Scientist: A tryptophan on a beta strand marks our site on a DUF1653 domain-containing protein from Bacillus. The binder is an antibody Fv, numbered sequentially along each chain.

The target is: MRVKDLILNQFTKGKKYEITHYDEDNGFTKYKGAVEAIDSTSIFVIVYECDGEKDEGSTWIHWREIDAIEEIE

The starting design is: VH: EVQLVESGGGLVQPGRSLRLSCTASGFTFSDYYMSWVRQAPGKGLEWVAEIMDKKYDYHTEYAESVKGRFTISRDDSKSIVYLQMNSLRTEDTALYYCTRVNYYKDKKRPNTYYYLDVWGKGTTVTVSS VL: DIQMTQSPSSVSASVGDRVTITCRASQSVYNHLNWYQQKPGKAPKLLIYAASSLQSGVPSRFSGSGSGTDFTLTISSLQPEDFASYFCQQQFLYPFTFGGGTKVEME

Folding the sequences together gives this model.
């Protein structure tokens, strides 16, 4: 079983998660958002909170950039 | 000057193979995803394949119409992206463009957007009996 | 696959006219939508990315709007060099499909 599959299989479309994201430019960031799409390498997240502050955005996050996952309600 | 130059096109019979090359210059090739887009004579644009950079293990994606027959690859040391086209069909007849995939990432927000910002002139592939 | 439907397929216009081209996606692509211009015998050129962001070097008479499934490219005052074909492309989900194109031609 490939590591990317272990990570991507943690997500269910339409559910909300707290995701710790590592980005070379910005370091670690914690997002709260809903996962709205999953492809073979990445998740698409509609973000409503960034590092504890309300935010709006959406992005694809590659499985290698996901450091931690916590399902929220 | 940023340039992409395709080569390797030609006339081939159905069922044969052809390898396209795209030589890049004027930018740090290894930092960019690369893509192939084709255009049949008198028709619109069709996305064909994409290859990511080394950071993402050169991950590849394909249009359904070419999956299993075409292989995109790259050689960062030579600044070349390739398209290996096997089991060619008449419907593969097109002008094949090499493109650079660039992105915008908002440093304040988790938004990343991709787009094809540099295009070559294309190389023509004709598949005919 | 996400289908991209452009309309009209062609438009006849005069220099100075306001031209509006639409692009509709079969499902939401959010704002992951690009516009390209292609002149006869030449490679496409990027005009707009992320639905509304103007590429460097593109004249300000071009603008893009929309999100989700419905998008618009507007040329506020058509110039002679704007007679060309225009394509939208979604870059949300693989495969990154293009619209069928809109040819803007001289009346």
């Amino acid at each position: 079983m490939r590591v990317k599959d272990l990570i991507l299989n943690q997500f269910t479309k339409g559910k909300k998660y707290e995701i710790t994201h590592y980005d070379e430019d910005n370091g670690f960031t914690k997002y709260k958002g809903a996962v709205e799409a999953i492809d073979s390498t990445s998740i698409f997240v509609i973000v409503y909170e960034c590092d504890g502050e309300k935010d709006e955005g959406s992005t694809w996050i590659h499985w290698r950039e996901i450091d931690a996952i916590e399902e929220i309600e | 000057e940023v340039q992409l130059v395709e080569s390797g096109g030609g006339l081939v019979q159905p069922g044969r193979s052809l390898r396209l090359s795209c030589t890049a210059s004027g930018f740090t090739f290894s930092d960019y995803y690369m893509s192939w887009v084709r255009q049949a004579p008198g028709k619109g644009l069709e996305w064909v394949a994409e290859i990511m950079d080394k950071k993402y293990d050169y991950h590849t994606e394909y249009a359904e119409s070419v999956k299993g027959r075409f292989t995109i690859s790259r050689d960062d040391s030579k600044s070349i992206v390739y398209l290996q086209m096997n089991s060619l069909r008449t419907e593969d007849t097109a002008l094949y463009y090499c493109t650079r995939v660039n992105y915008y990432k908002d440093k304040k927000r988790p938004n990343t957007y991709y787009y094809l910002d540099v295009w070559g002139k294309g190389t023509t592939v004709t598949v005919s009996s | 696959d996400i289908q991209m439907t452009q309309s009209p397929s062609s438009v006849s216009a005069s220099v100075g006219d306001r031209v509006t081209i639409t692009c509709r996606a079969s499902q939401s692509v959010y704002n992951h939508l690009n516009w390209y211009q292609q002149k006869p015998g030449k490679a496409p050129k990027l005009l707009i990315y992320a639905a509304s962001s103007l590429q460097s070097g593109v004249p300000s008479r071009f603008s893009g709007s929309g999100s989700g499934t419905d998008f618009t490219l507007t040329i506020s005052s058509l110039q002679p060099e704007d007679f060309a074909s225009y394509f939208c492309q979604q870059q949300f989900l693989y495969p990154f499909t293009f619209g069928g194109g809109t040819k803007v031609e001289m009346e």

How do they meet?

Colleague: Every structure and outcome here is a prediction, with nothing measured. That tryptophan, target Trp60, lies against light Phe92 and Leu93, while light Tyr30 and His32 touch target Phe44. Heavy CDR-H3 runs beside target Ser58 and Thr59, and heavy CDR-H2 faces target His62, Arg64 and Glu65. I'll mark binder residues as heavy or light; the rest are the target's. Each step starts from the template, the best design so far.

Scientist: The first change is heavy T112D, in CDR-H3, where the threonine only grazes Ser58 and Thr59. What happens?

Colleague: Computed binding goes up, and this becomes the template. The aspartate rests against Thr59 and hydrogen-bonds to it, while heavy Pro110 gains contact with Asp55. A short hydrogen-bond acceptor may help seat the loop along this strand.

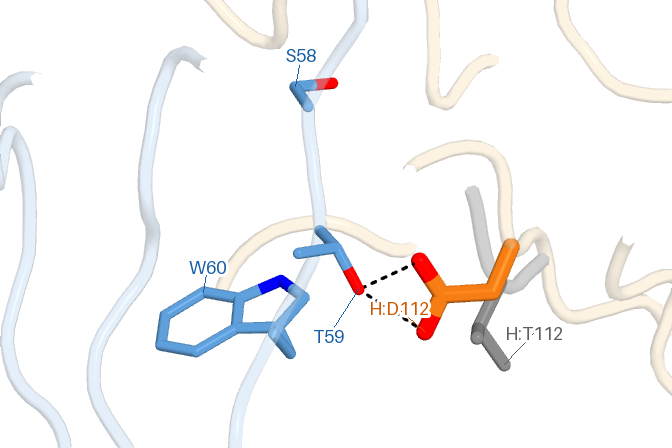
Heavy T112D beside Ser58, Thr59 and Trp60, with the old side chain gray, the new one orange and target residues blue. These views use one predicted model apiece and draw its polar contacts as dashes; the text goes by what most predictions agree on, which may be fewer bonds.

Scientist: What about heavy D112K with light H32S? The aspartate holds Thr59, and the CDR-L1 histidine leans on Phe44.

Colleague: That pair is expected to hurt, so the template stays. The lysine merely brushes Ser58 and Thr59, and the serine finds no lasting contact. Either loss could be responsible.

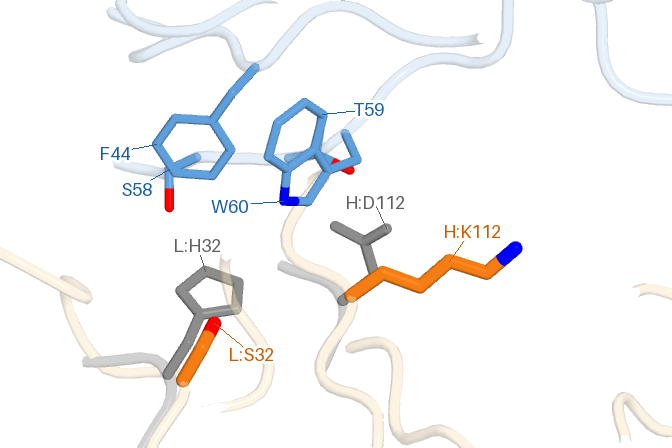
Heavy D112K and light H32S with target Phe44, Ser58, Thr59 and Trp60.

Scientist: In CDR-H2, take heavy D53N and Y56H. The aspartate has no stable target contact; the tyrosine lies against His62 and Glu65 and hydrogen-bonds to the latter.

Colleague: Together they raise computed binding, and both carry forward. The histidine retains the His62 contact and the Glu65 bond, and heavy Asp57 now packs against Arg64. The smaller ring may fit better, though heavy Asn53, still without a target partner, could act through the loop's shape or charge.

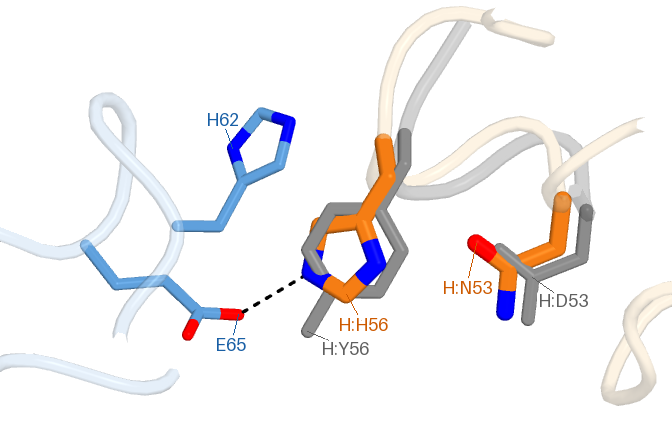
Heavy Y56H and D53N with target His62 and Glu65.

Scientist: Suppose heavy H56Y and D112K come together, replacing the histidine at His62 and Glu65 and the aspartate at Thr59.

Colleague: Computed binding goes down sharply, and neither is kept. The tyrosine still bonds to Glu65, but the lysine loses the Thr59 bond, and heavy Lys55 loses a salt bridge to Asp23. I suspect the new lysine, though this step doesn't isolate it.

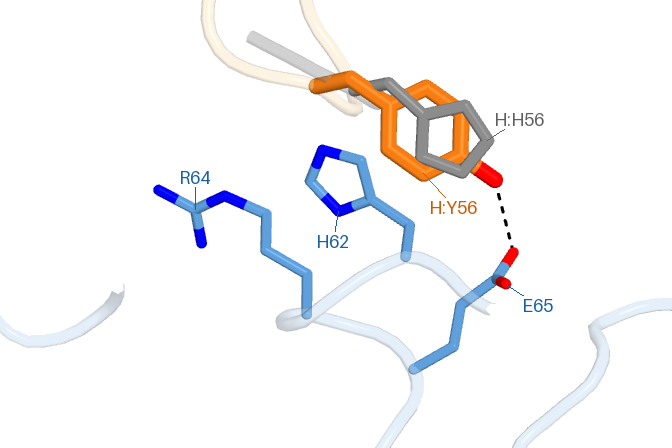
Heavy H56Y near target His62, Arg64 and Glu65.

Scientist: Light Phe92, in CDR-L3, sits against Phe44 and Trp60. How does F92D fare?

Colleague: It is expected to hurt badly and is dropped. The antibody can't be placed reliably, so its new contacts are unknown. A small charged group is probably a poor substitute for a ring covering aromatic side chains.

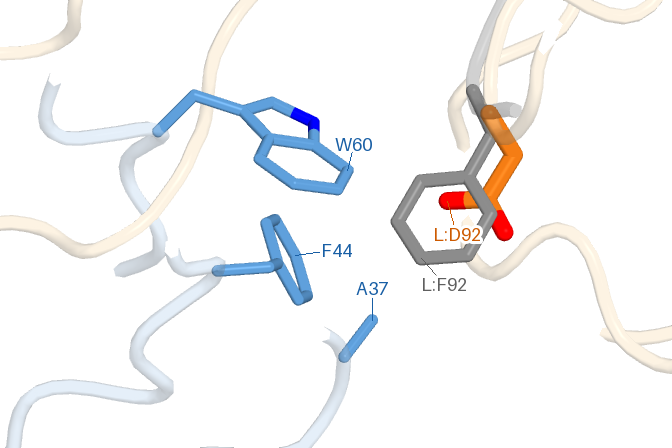
Light F92D laid onto the earlier design's pose, with target Ala37, Phe44 and Trp60.

Scientist: Consider heavy K55Q, heavy N111H and light Y30F. The lysine pairs with Asp23, the asparagine touches Gly57 and bonds to the Ser58 backbone, and the tyrosine covers Phe44 and Ile46.

Colleague: Computed binding falls a long way, leaving the template unchanged. The glutamine only skims Arg64 and Glu65, and the histidine hardly engages the stretch around Ser58. Since phenylalanine preserves the ring contacts, the lost polar interactions are likelier causes.

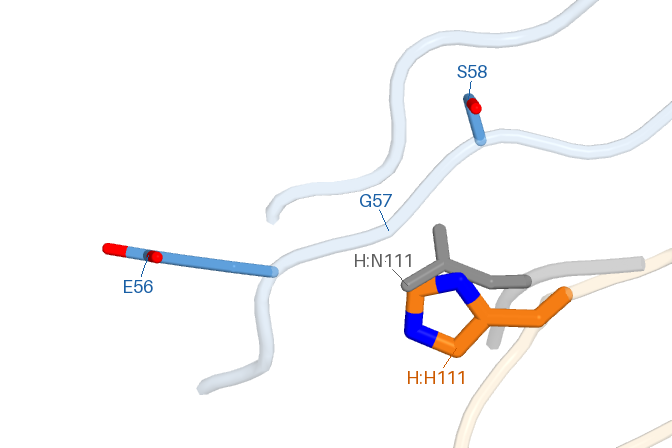
Heavy N111H alongside target Glu56, Gly57 and Ser58.

Scientist: And light Y30V alone, replacing that ring on Phe44 and Ile46?

Colleague: There's a large drop in computed binding, so tyrosine stays. The antibody shifts, the valine meets Glu56 instead, and heavy His56 leaves His62 and Glu65. Valine seems too short to cover the hydrophobic patch, which may help fix the whole orientation.

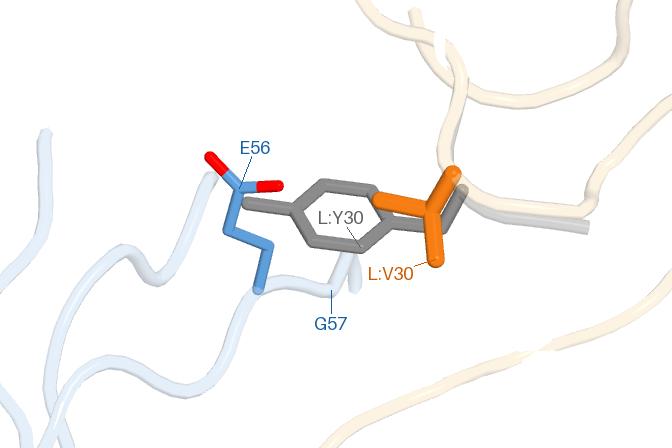
Light Y30V near target Glu56 and Gly57, with the old binder laid onto the new pose.

Scientist: Heavy His56 touches His62 and bonds to Glu65. What does H56N do?

Colleague: It sends computed binding far down and isn't adopted. Asparagine touches and hydrogen-bonds to His62, but the Glu65 bond goes, as do heavy Lys55's bridge to Asp23 and heavy Asp57's packing against Arg64. Histidine's reach to Glu65 may steady this entire loop.

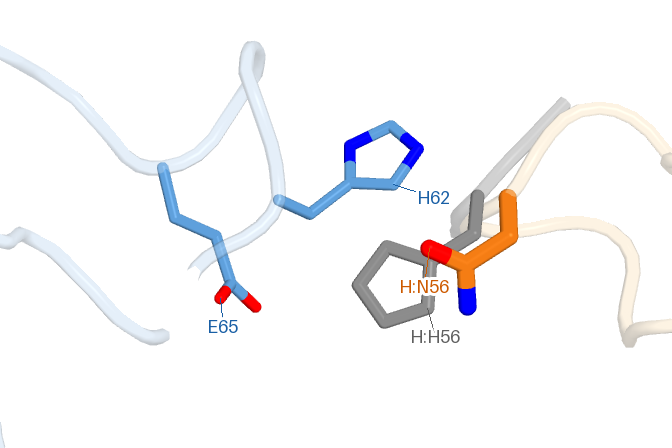
Heavy H56N facing target His62 and Glu65.

Scientist: What if heavy D112T puts threonine back where the aspartate meets Thr59?

Colleague: The reversal is expected to hurt greatly, so aspartate remains. Threonine also hydrogen-bonds to Thr59 here, but doesn't pack against it, and heavy Pro110 loses its Asp55 contact and its backbone bond with Ser58. Apparently the Thr59 bond alone isn't enough; aspartate may also position the neighboring loop.

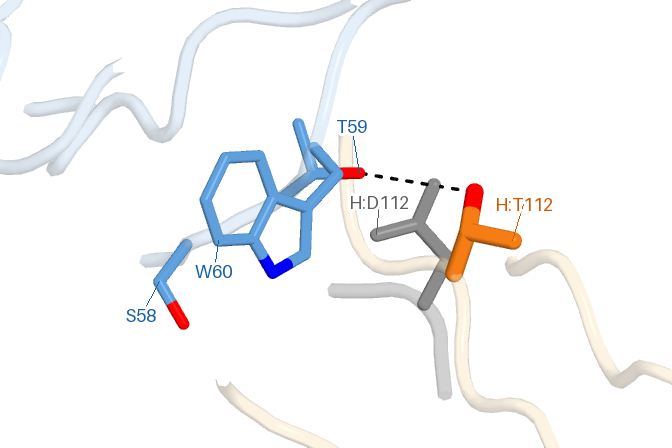
Heavy D112T beside target Ser58, Thr59 and Trp60.

Scientist: This step combines heavy D57Y, K108M and P110I. The aspartate forms a salt bridge with Arg64, and the lysine grazes Asp55. The proline nestles among Tyr31, Val47, Asp55, Glu56 and Gly57, bonding backbone to backbone with Ser58.

Colleague: Computed binding goes down, and the template holds. Tyrosine touches Arg64 without the charge pairing, and methionine has no settled contact. Isoleucine meets Val47, Cys50, Asp55 and Gly57 but lacks the Ser58 bond. Losing either the salt bridge or proline's rigidity could matter.

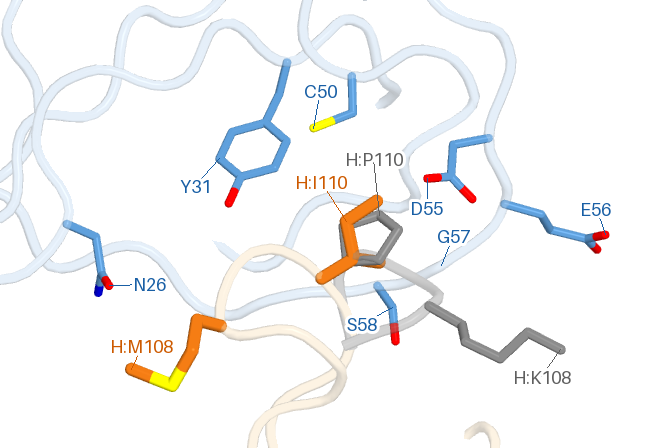
Heavy P110I and K108M with target Asn26, Tyr31, Cys50 and Asp55 through Ser58.

Scientist: How about heavy N53D, H56Y and D112H? The asparagine has no regular partner, the histidine meets His62 and Glu65, and the aspartate holds Thr59.

Colleague: They lower computed binding steeply, and none carries forward. Heavy Asp53 stays unengaged and heavy Tyr56 bonds to Glu65, while heavy His112 scarcely reaches Ser58 and Thr59. A looser hold on that strand is plausible, but undoing the earlier CDR-H2 pair may contribute too.

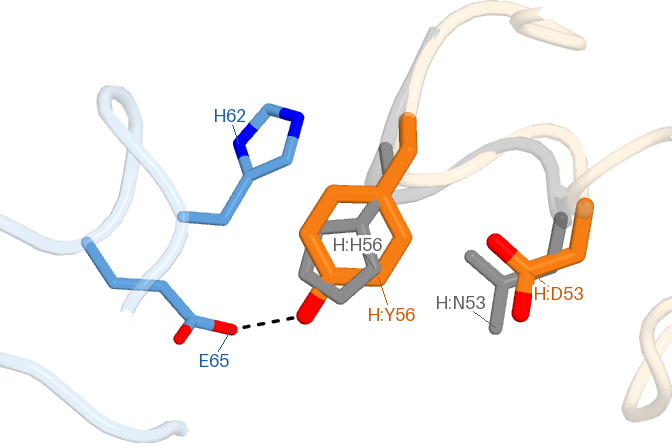
Heavy H56Y and N53D with target His62 and Glu65.

Scientist: Light His32 rests on Phe44. What comes of H32K?

Colleague: This change is expected to help and joins the template. Lysine keeps the Phe44 contact and hydrogen-bonds to Ser58's side chain and backbone. Its hydrocarbon stem can lie on the ring while its amine reaches the strand, which may explain the gain. Elsewhere, heavy Tyr103 bonds to the Trp60 backbone and heavy Lys105 to Thr59, though heavy Lys55 lets go of Asp23.

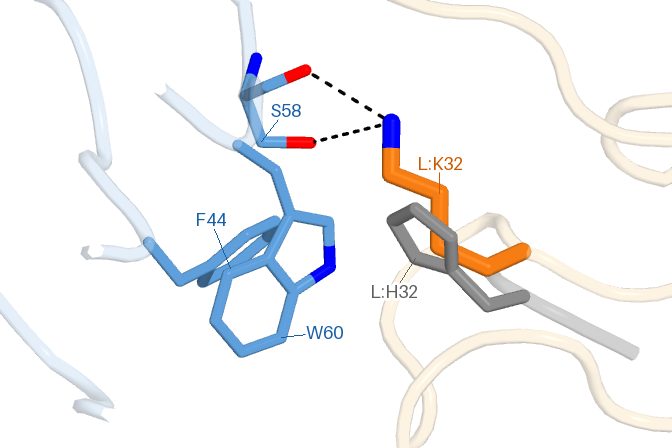
Light H32K among target Phe44, Ser58 and Trp60.

Scientist: And heavy R109K, where the arginine just brushes Asp55?

Colleague: Computed binding stays about level, so arginine is retained. Lysine brushes Asp55 in the same way, as might be expected when a peripheral residue keeps its charge.

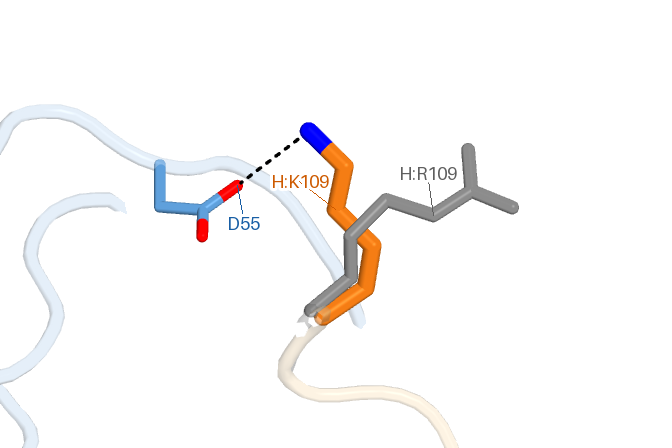
Heavy R109K near target Asp55.

Scientist: Heavy Asp106 has no consistent target contact. What does D106E bring?

Colleague: Essentially no change in computed binding, and the template stands. Glutamate finds no partner either. Heavy Lys108 gains a bond to the Phe28 backbone, while heavy Lys107 loses one to the Asn26 backbone; such exchanges may cancel out.

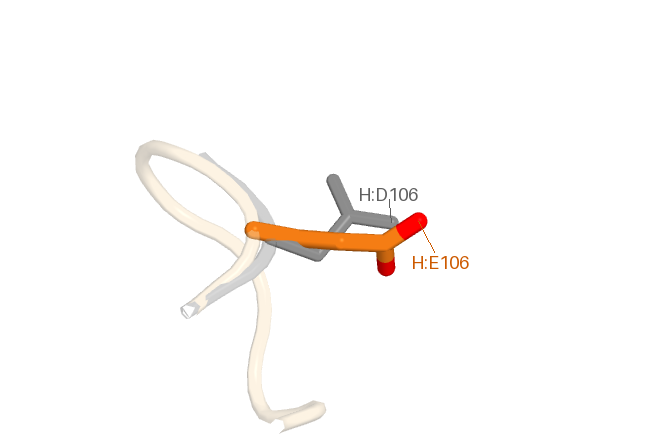
Heavy D106E, with no target residue close enough to be drawn.

Scientist: Heavy Asp112 now bonds to the Trp60 backbone as well as Thr59. What happens with D112Y?

Colleague: Computed binding plunges, and the change is discarded. No dependable pose emerges, so contacts can't explain it. Perhaps the bulky ring doesn't fit where aspartate approaches the backbone.

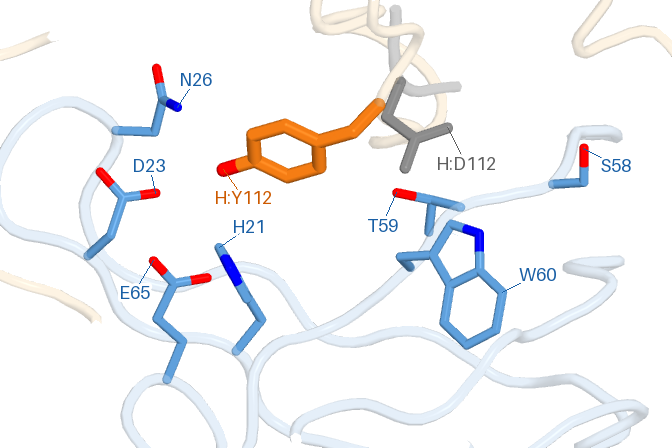
Heavy D112Y laid onto the earlier design's pose, with target His21, Asp23, Asn26, Ser58, Thr59, Trp60 and Glu65.

Scientist: Take heavy H56L with D112H, changing the histidine at His62 and Glu65 and the aspartate at Thr59 and Trp60.

Colleague: The combination is expected to hurt severely, so both template residues stay. Again the placement is uncertain. Leucine's side chain can't hydrogen-bond and histidine lacks aspartate's negative charge, so both sites could suffer, in unknown proportions.

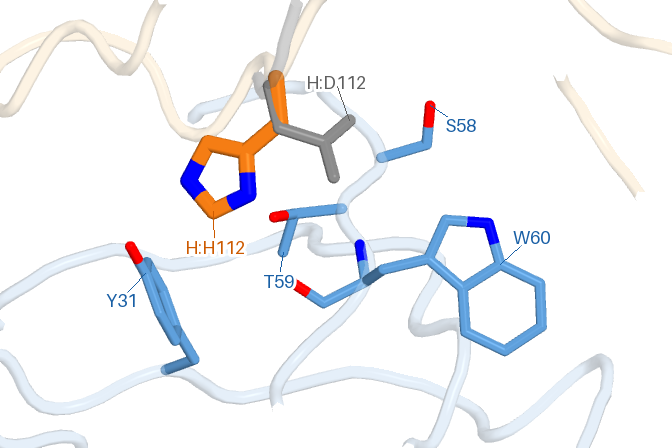
Heavy D112H with target Tyr31, Ser58, Thr59 and Trp60.

Scientist: What about heavy V101D, D106E and K107P? Only the lysine has a steady target contact, lying against Asn26 and bonding to its backbone.

Colleague: Computed binding goes up, and all three enter the template. Proline still touches Asn26, glutamate grazes Tyr31, and aspartate has no stable partner. Heavy Lys55 regains Asp23, and heavy Lys105 trades Thr59 and Trp60 for Tyr31. Proline may stiffen the loop usefully, but no single change can take the credit; D106E alone makes little difference.

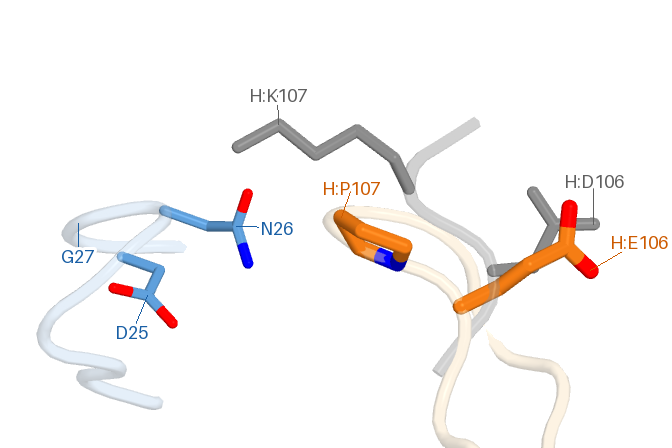
Heavy K107P and D106E near target Asp25, Asn26 and Gly27.

Scientist: Light Lys32 lies on Phe44 and bonds to Ser58. How does K32H compare?

Colleague: Computed binding is roughly unchanged, so lysine stays. Histidine only skims Phe44 and Trp60, but heavy Lys105 returns to Thr59 and the Trp60 backbone. That may compensate, suggesting that the advantage of light Lys32 depends on the surrounding loops.

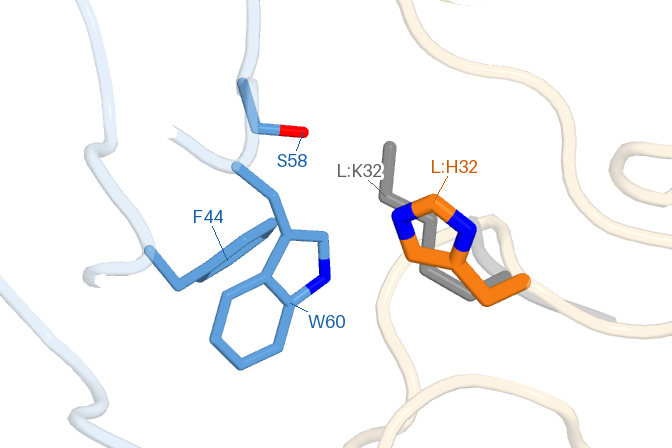
Light K32H among target Phe44, Ser58 and Trp60.

Scientist: Which design comes out best overall?

Colleague: The one carrying heavy D53N, Y56H, V101D, D106E, K107P and T112D, plus light H32K. Its computed binding is far above the start's, and its interface is confidently predicted.

Its sequence is: VH: EVQLVESGGGLVQPGRSLRLSCTASGFTFSDYYMSWVRQAPGKGLEWVAEIMNKKHDYHTEYAESVKGRFTISRDDSKSIVYLQMNSLRTEDTALYYCTRDNYYKEPKRPNDYYYLDVWGKGTTVTVSS VL: DIQMTQSPSSVSASVGDRVTITCRASQSVYNKLNWYQQKPGKAPKLLIYAASSLQSGVPSRFSGSGSGTDFTLTISSLQPEDFASYFCQQQFLYPFTFGGGTKVEME

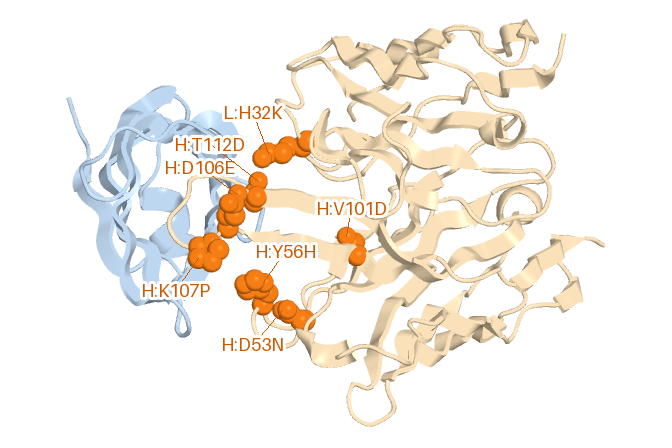
The whole final complex, with the target pale blue, the binder pale orange and side chains that differ from the start as orange spheres.

Scientist: So what does this target want from a binder?

Colleague: The predictions favor aromatic cover over Phe44, Ile46 and Trp60, supplied by light Tyr30 and Phe92, with light Leu93 alongside. Along the strand from Ser58 to Trp60, they favor the short carboxylate of heavy Asp112, and at His62 and Glu65, the compact hydrogen-bonding ring of heavy His56. Single changes support light positions 30 and 92 and heavy positions 56 and 112.

Evidence from combined changes is less direct, but favors keeping heavy Lys55 opposite Asp23 and Glu65, heavy Asp57 opposite Arg64, and heavy Pro110 against Tyr31 and Val47. There is more freedom for either acid at heavy 106, arginine or lysine at heavy 109 and, depending on context, lysine or histidine at light 32.

The predictions argue against trading the light-chain rings for small or charged groups, shortening heavy His56 to asparagine, or replacing heavy Asp112 with threonine or a bulky side chain.